# Fitting a minibinder to a DUF192 domain

The starting design is a 72-residue minibinder that lays a strand and a helix against its target, a DUF192 domain-containing protein from Chitinimonas.

Target sequence: MRCHSAWSGAQRRIERVWLAETATERMQGLLGRPPLGENEAMLLKPCRLVHTLGMAYPLDLVFLDRHGRVRKLVQALRPARLAGCLAAQSTLELAAGRIAALGLVLGDVIELRPA

Starting binder: DEKEEKAEKIIEAIEEFAEKIAKKFGAKIYFEFHGGDDAEFFEVSVEGEGEKEDEVLRALYRYFQAVLDEED

In silico complex, binder last:
């Protein structure tokens, strides 16, 4: 996975974003990897369905449509869950609490840029 | 419209499959759906004896993923 950053216009929203694009990367997600730091996220693309099977901690999820617009925010999704958003084309995973800390809201547009 | 009807059919299929799997494994499945401005969001959890939870969620994930991939 290559490192990126996430932006809304001229504003950097997230310092480090790991892009998971292969089927294996998307299915694995964060399993077998260090927990995300507070300035990190993982973007699964394409992805409109997420599972937390095998996770030991909750996650914040942000569902983005094909234009990078936030369509659904899920705070502190517990392990052993499925969550899906029909409008989504990608899903951003963050440490629990980061949606609130970053002030992410429905309708925000998130764009990845090379780190 | 056509997209709204399609979304409703997808959610119905997902719920029906979840009920079948719940019955097959003797598991209780909690399905929550939010439409409209929530962009047809759903969340699923399973209450069971533990060993069945993973099997049920994996079966649901595979079916849901297949259904959602065919939407486009």
């Amino acid at each position: 996975m290559r490192c990126h950053s996430a932006w809304s216009g001229a504003q950097r929203r997230i310092e480090r974003v790991w892009l998971a694009e292969t089927a294996t990367e998307r299915m694995q997600g964060l399993l077998g990897r260090p927990p995300l730091g507070e300035n990190e996220a993982m973007l699964l693309k394409p992805c409109r369905l997420v599972h937390t099977l095998g996770m030991a901690y909750p996650l914040d999820l942000v569902f983005l449509d094909r234009h990078g617009r936030v369509r659904k925010l899920v705070q502190a999704l517990r392990p052993a869950r499925l969550a899906g958003c029909l409008a989504a084309q990608s899903t951003l995973e963050l440490a629990a609490g980061r949606i609130a800390a970053l002030g992410l809201v429905l309708g925000d547009v998130i764009e990845l840029r090379p780190a | 419209d056509e997209k709204e009807e399609k979304a409703e059919k997808i959610i119905e299929a997902i719920e029906e499959f979840a009920e079948k799997i719940a019955k097959k494994f003797g598991a209780k499945i909690y399905f929550e759906f939010h439409g409209g401005d929530d962009a047809e969001f759903f969340e699923v959890s399973v209450e069971g004896e533990g060993e069945k939870e993973d099997e049920v969620l994996r079966a649901l994930y595979r079916y849901f993923q297949a259904v959602l991939d065919e939407e486009d």

All structures and binding outcomes here are computational predictions, and none has been measured.

The binder's second strand pairs with a target strand, F42 and V44 making backbone hydrogen bonds to target G84 and L82. Just before that strand, binder E40 bonds to target L86, which also touches the binder's first helix. The second helix lays L57, Y61, F64 and L68 across a largely hydrophobic surface that includes target L49, L53 and L82. At the binder's tail, E71 and D72 form salt bridges with target R48.

Each round alters the best design so far and is judged against it. Substitutions are always in the binder, and they are carried forward only where stated.

## The second helix and its neighbours

True or false: does A39M+L57W+Y61F+L68Q strengthen binding? False; predicted binding is far weaker. In the starting design, binder L57, Y61 and L68 rest on the target's leucines, while A39 only grazes the surface. The variant cannot be placed reliably, so no single substitution can be blamed.

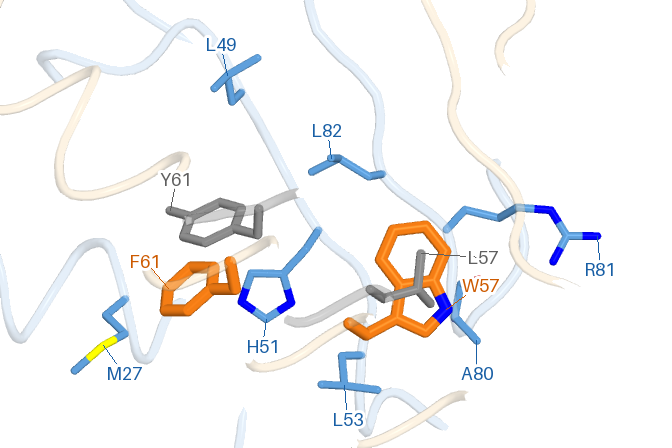
L57W and Y61F near target L49, H51, L53 and L82, with old side chains gray, new ones orange and target residues blue. In every panel, a dashed line is a polar contact in that particular model; only those that persist from model to model count as bonds in the text.

Suppose we introduce L68Y alone: what happens to binding? It is predicted to fall sharply. The tyrosine meets the same target residues as the leucine did, R48, L49 and L86, while binder F42 loses touch with target L86. A bulky, flat ring probably fits this spot less well than leucine does.

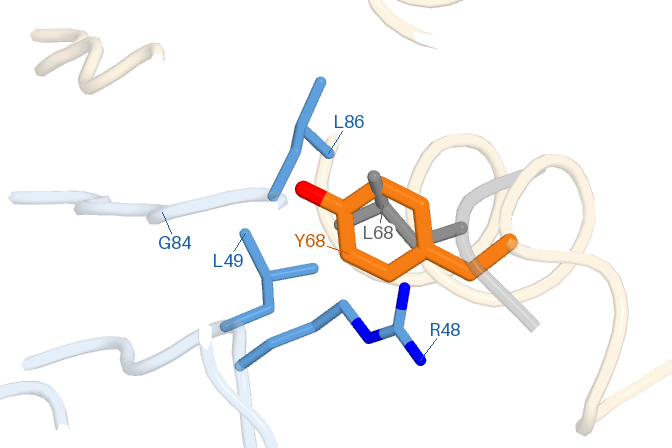
L68Y with target R48, L49, G84 and L86.

Is D37N+A39L+F41L+D54W affinity-enhancing, affinity-reducing or neutral? Strongly affinity-reducing, by prediction. Binder L41 keeps target F63, K72 and V74 but lacks the phenylalanine's reach to A83 and G84. Binder L39 takes over the bond to target L86 from E40, W54 settles on target L53, and N37 has no steady partner. The new contacts evidently do not offset the losses.

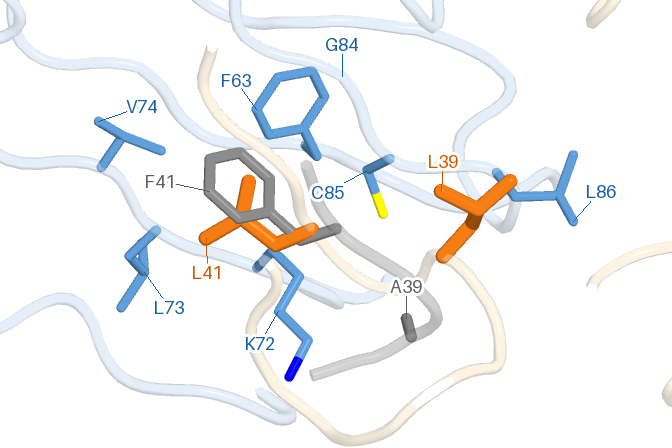
F41L and A39L with target F63, K72, V74, G84 and L86.

Is binding diminished in the S45A+L68R variant? Yes, greatly, in the model. Binder A45 rests on target R81 as the serine did. Binder R68, however, gives up target L49 and L86 and brings a positive charge close to target R48. Lost hydrophobic contact and charge repulsion are plausible causes.

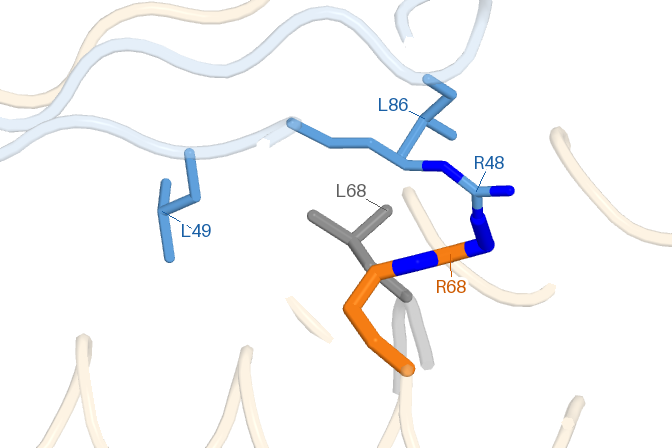
L68R with target R48, L49 and L86.

## The paired strand

Is F42N+L60K a stronger binder than the best design so far? No, it is predicted to be much weaker. Binder F42 lies against target L49, G84 and L86, and L60 just brushes target L82. Both substitutions put polar groups in a greasy setting, which may be why no dependable bound structure emerges.

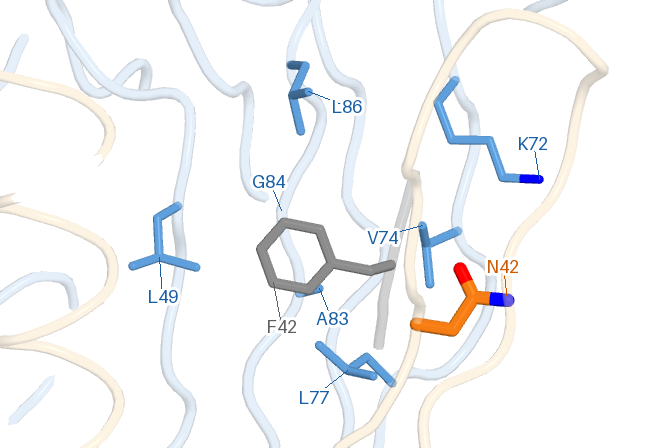
F42N laid onto the earlier design's pose, with target residues including L49, G84 and L86.

True or false: does D38E+F42M+S45L+F64M tighten binding? False; computed binding gets far weaker. Binder E38 gains a salt bridge with target R71, M64 adds target L49, and L45 stays on target R81. Binder M42 keeps the backbone bond but loses target L49 and L86, and neighbouring F41 slips off target F63 and G84. The loss of aromatic packing may outweigh the gains.

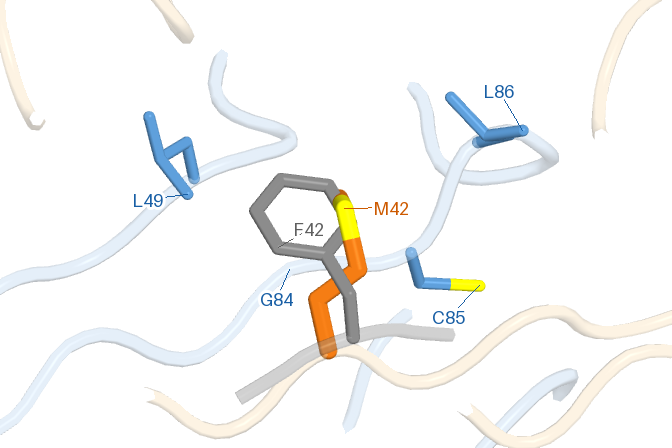
F42M with target L49, G84, C85 and L86.

What happens if we introduce F42I+D54F+F64H+L68F? Predicted binding drops steeply. Binder D54 barely meets the target, but F42, F64 and L68 all pack on its leucines, and those side chains change shape together. With no trustworthy placement for the variant, their effects cannot be separated.

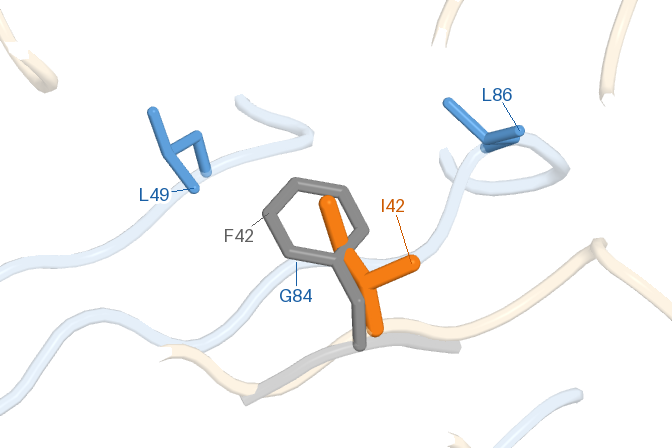
F42I with target L49, G84 and L86.

How should we classify I10V+S45Y: enhancing, reducing or neutral? Neutral, as modelled, so it is not kept. Binder V10 still touches target L86, and Y45 rests on target R81 as the serine did. Binder F42 loses target L86 here too, so that loss alone need not be costly.

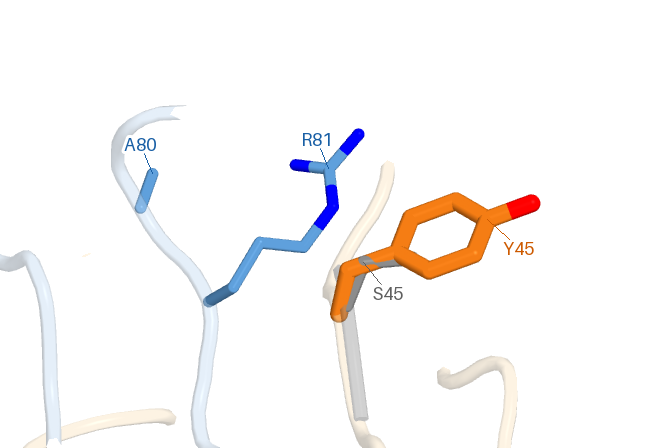
S45Y with target A80 and R81.

Does F41L by itself diminish binding? Yes, the prediction is weaker binding. Leucine holds target F63, K72 and V74 but again misses A83 and G84, and binder I10, F42 and E43 shed contacts as well. This site appears to need the breadth of the phenylalanine ring as well as its hydrophobicity.

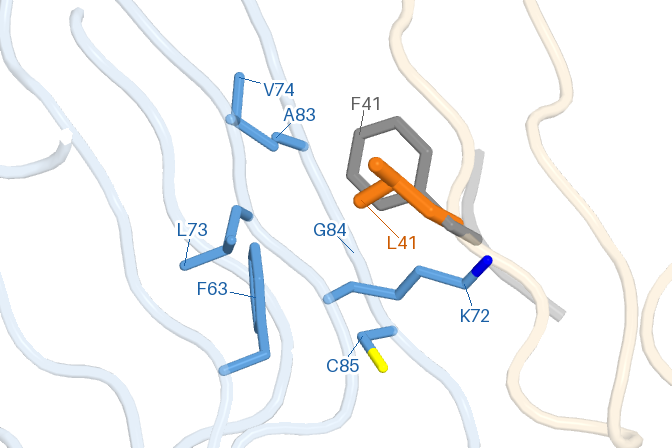
F41L with target F63, K72, V74, A83 and G84.

Does E43D+Y61D bind more strongly than the best design so far? No, far more weakly by computation. Binder E43 packs on target L77, and Y61 covers target L49, H51 and L82. The variant has no reliable bound position, plausibly because aspartate at 61 puts a short, charged group where a ring covered leucines.

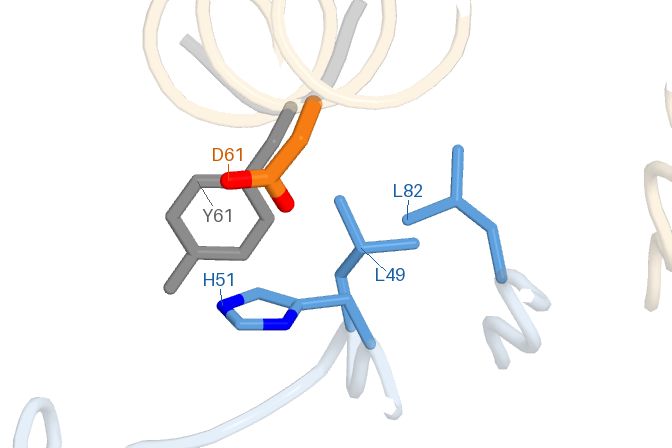
Y61D with target L49, H51 and L82.

True or false: does D1N+F41M+S45A+E53L improve binding? False; it is expected to weaken greatly. Binder position 1 stays clear of the target, A45 keeps target R81, and L53 packs on target A80, which the glutamate only skimmed. Binder M41 touches just target K72 and C85, leaving F63, V74, A83 and G84. That makes it the leading suspect.

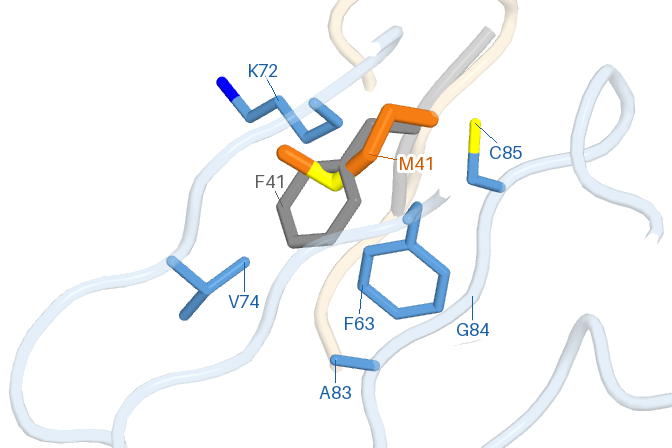
F41M with target F63, K72, V74, A83, G84 and C85.

## The loop, strand and helix together

Suppose we introduce E40P+L57M: how does binding respond? Predicted binding increases, and this becomes the best design so far. Binder P40 keeps the backbone bond and packing with target L86, and proline may stiffen the loop. Flexible M57 keeps target L53 and L82 while trading A80 for R81. Binder E43 also gains a salt bridge with target R81, and F41 reaches target C85. Either substitution, or both, could be responsible.

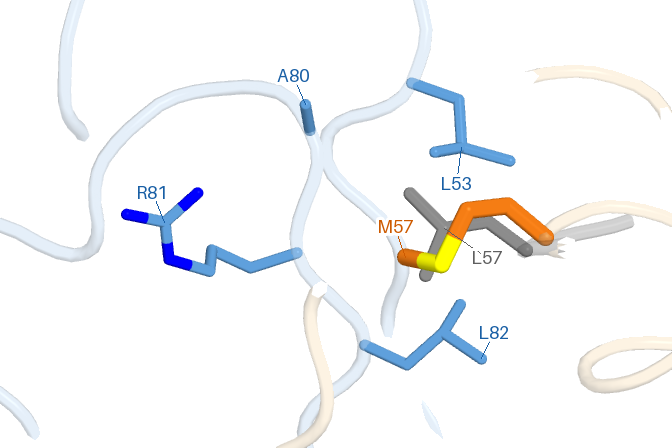
L57M with target L53, A80, R81 and L82.

Is S45A+D69A enhancing, reducing or neutral? Affinity-reducing, in the model. Binder position 45 touches target R81 before and after, and position 69 has no steady partner in either form. The contacts do not explain the decline.

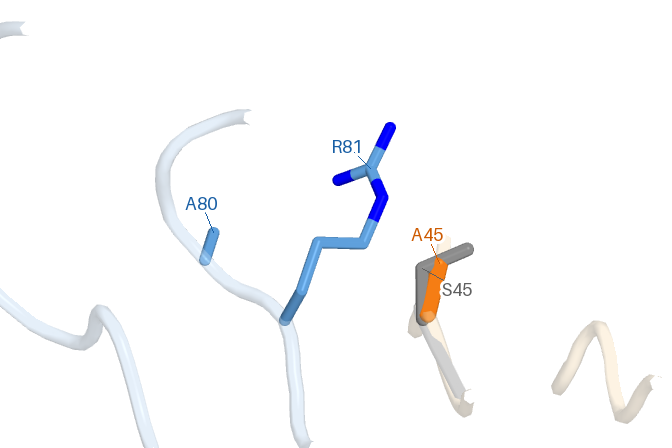
S45A with target A80 and R81.

Is binding diminished by A7L+F42V? Yes, the predicted loss is large. Binder position 7 only grazes target L86 either way. Binder V42 keeps the backbone bond to target G84 but no longer reaches L49 or L86, and the salt bridge from binder E43 disappears. Strand pairing alone seems insufficient.

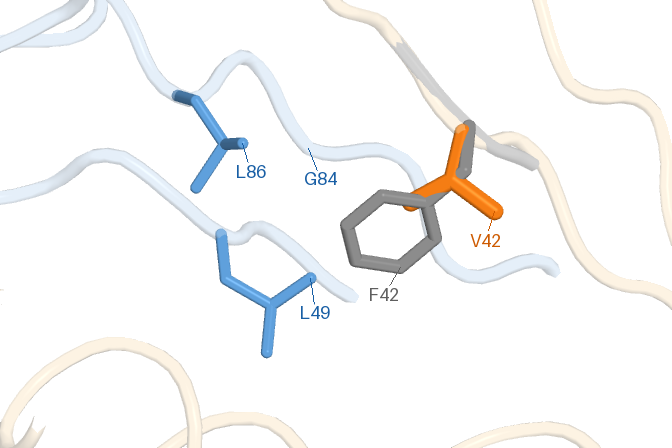
F42V with target L49, G84 and L86.

Is A39V+P40T+F41M+E71L stronger than the best design so far? No, it is modelled as much weaker. Binder T40 preserves the bond to target L86, and L71 adds packing on target R48 and L86. But binder V39 leaves target R71, and M41 retains only target K72 from the ring's broad footprint, probably the greater loss.

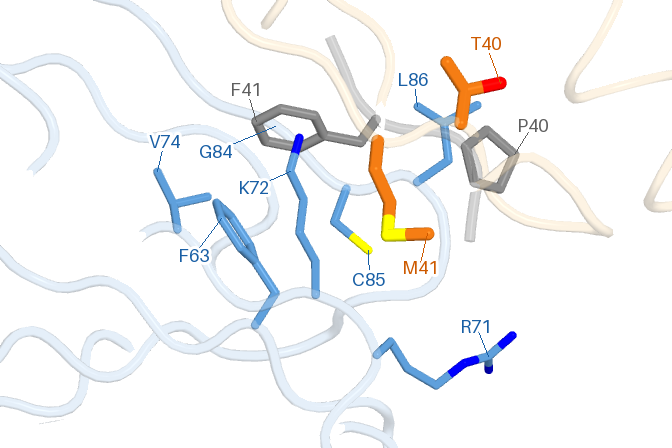
F41M and P40T with target F63, K72, V74, G84 and L86.

True or false: does F42W+S45Q+L60I+Y61L strengthen binding? False; predicted binding is far weaker. Binder Q45 hydrogen-bonds to target R81, I60 packs on target L82, and L61 adds target M27 to the tyrosine's partners. The larger W42 gains target C85 but loses L49, while binder I10 and L68 come away from target L86. Tryptophan may disturb the fit around that leucine, though its effect is not isolated.

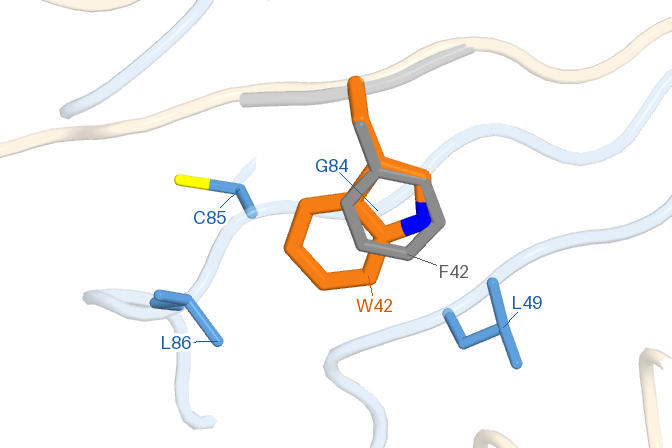
F42W with target L49, G84, C85 and L86.

## The ends of the second helix

What happens when we introduce E71L alone? Computed binding increases, making this the best design so far. Binder E71, which began in a salt bridge, has had no steady partner since E40P+L57M. Leucine packs on target R48 and L86, probably using the hydrocarbon stem of the arginine. Its earlier appearance alongside F41M shows how other substitutions can mask a useful one.

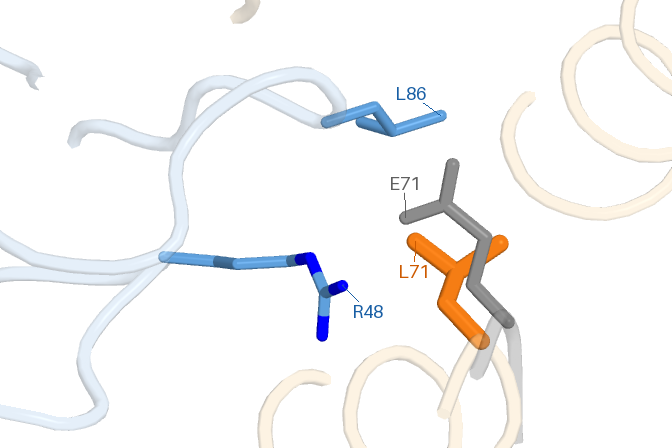
E71L with target R48 and L86.

How do we classify A7E+D38G+S45A+E53L: enhancing, reducing or neutral? Affinity-enhancing, by prediction, and all four are carried forward. Binder E7 now packs on target L86, and binder L53 meets target L53 and A80 where the glutamate had no steady contact. Binder A45 stays on target R81. Binder G38 keeps a backbone hydrogen bond to target R71, and D37 adds another, perhaps helped by glycine's flexibility. The strand pairing also extends, with binder V46 bonding to target A80. The credit belongs to the set, since S45A and E53L also occur in variants that fare worse.

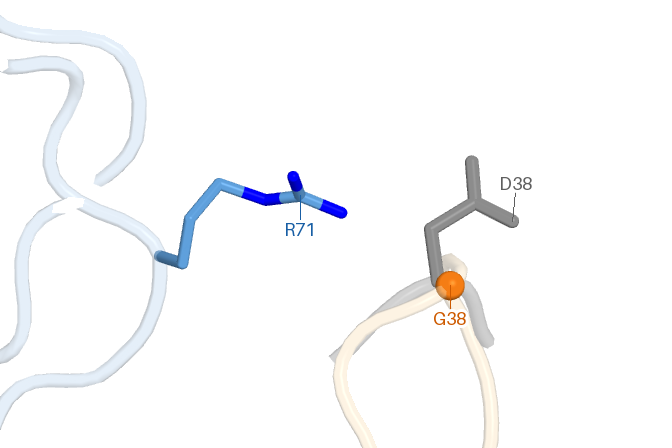
D38G with target R71.

Is binding diminished in the D54A+R58M variant? No, it is predicted to be about the same, and the variant is not kept. Binder A54 touches target L53 as the aspartate did. Binder M58 packs on target M27 and L53, where the arginine barely made contact, but F64 loses target L82. The gain and loss may cancel.

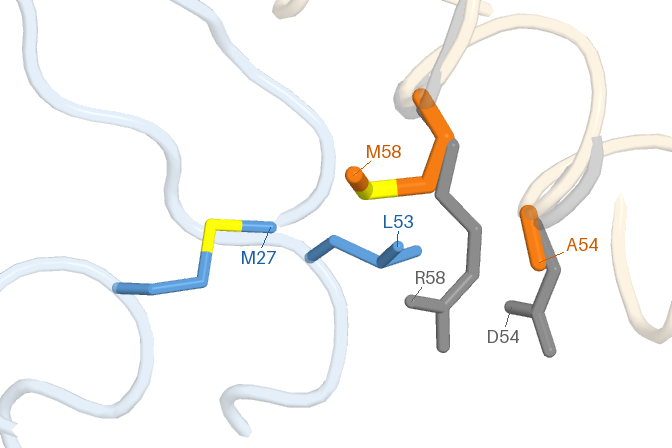
R58M and D54A with target M27 and L53.

## What this target wants

The best design overall carries A7E+D38G+E40P+S45A+E53L+L57M+E71L. It has a confidently modelled interface and is predicted to bind far better than the starting design.

Final binder: DEKEEKEEKIIEAIEEFAEKIAKKFGAKIYFEFHGGDGAPFFEVAVEGEGEKLDEVMRALYRYFQAVLDELD

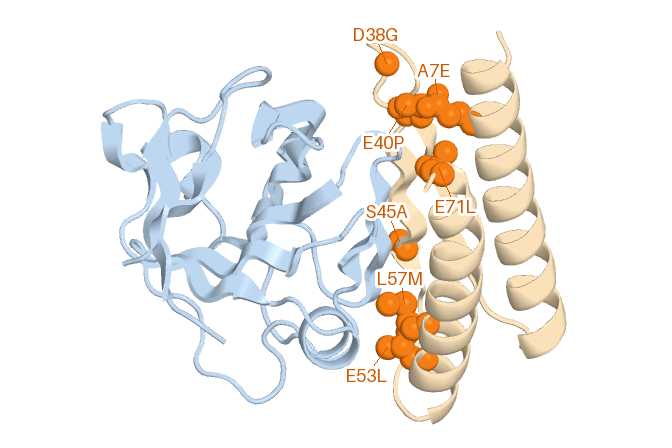
The whole final complex, with the target pale blue, the binder pale orange and side chains that differ from the start as orange spheres.

The predictions favor a binder strand paired with target A80, L82 and G84, with phenylalanine at binder positions 41 and 42. F41 spreads across target F63, K72, V74, A83 and G84, and even leucine is a poorer fit. F42 spans target L49, G84 and L86, and every variant replacing it fares far worse, though always with other substitutions present.

Along the second helix, they favor leucine at 68 and 71, against target R48 and L86, with binder D72 supplying the salt bridge to that arginine. The best design also covers target L49, L53 and L82 with binder L53, M57, Y61 and F64, and enters the strand through G38 and P40, although none of these is tested alone. Binder positions 45, 54 and 58 appear more tolerant.

The predictions argue against non-aromatic replacements for either strand phenylalanine, a bulky ring or positive charge at 68, and charged groups on the hydrophobic face. Added contacts at the edges do not make up for disturbing that core.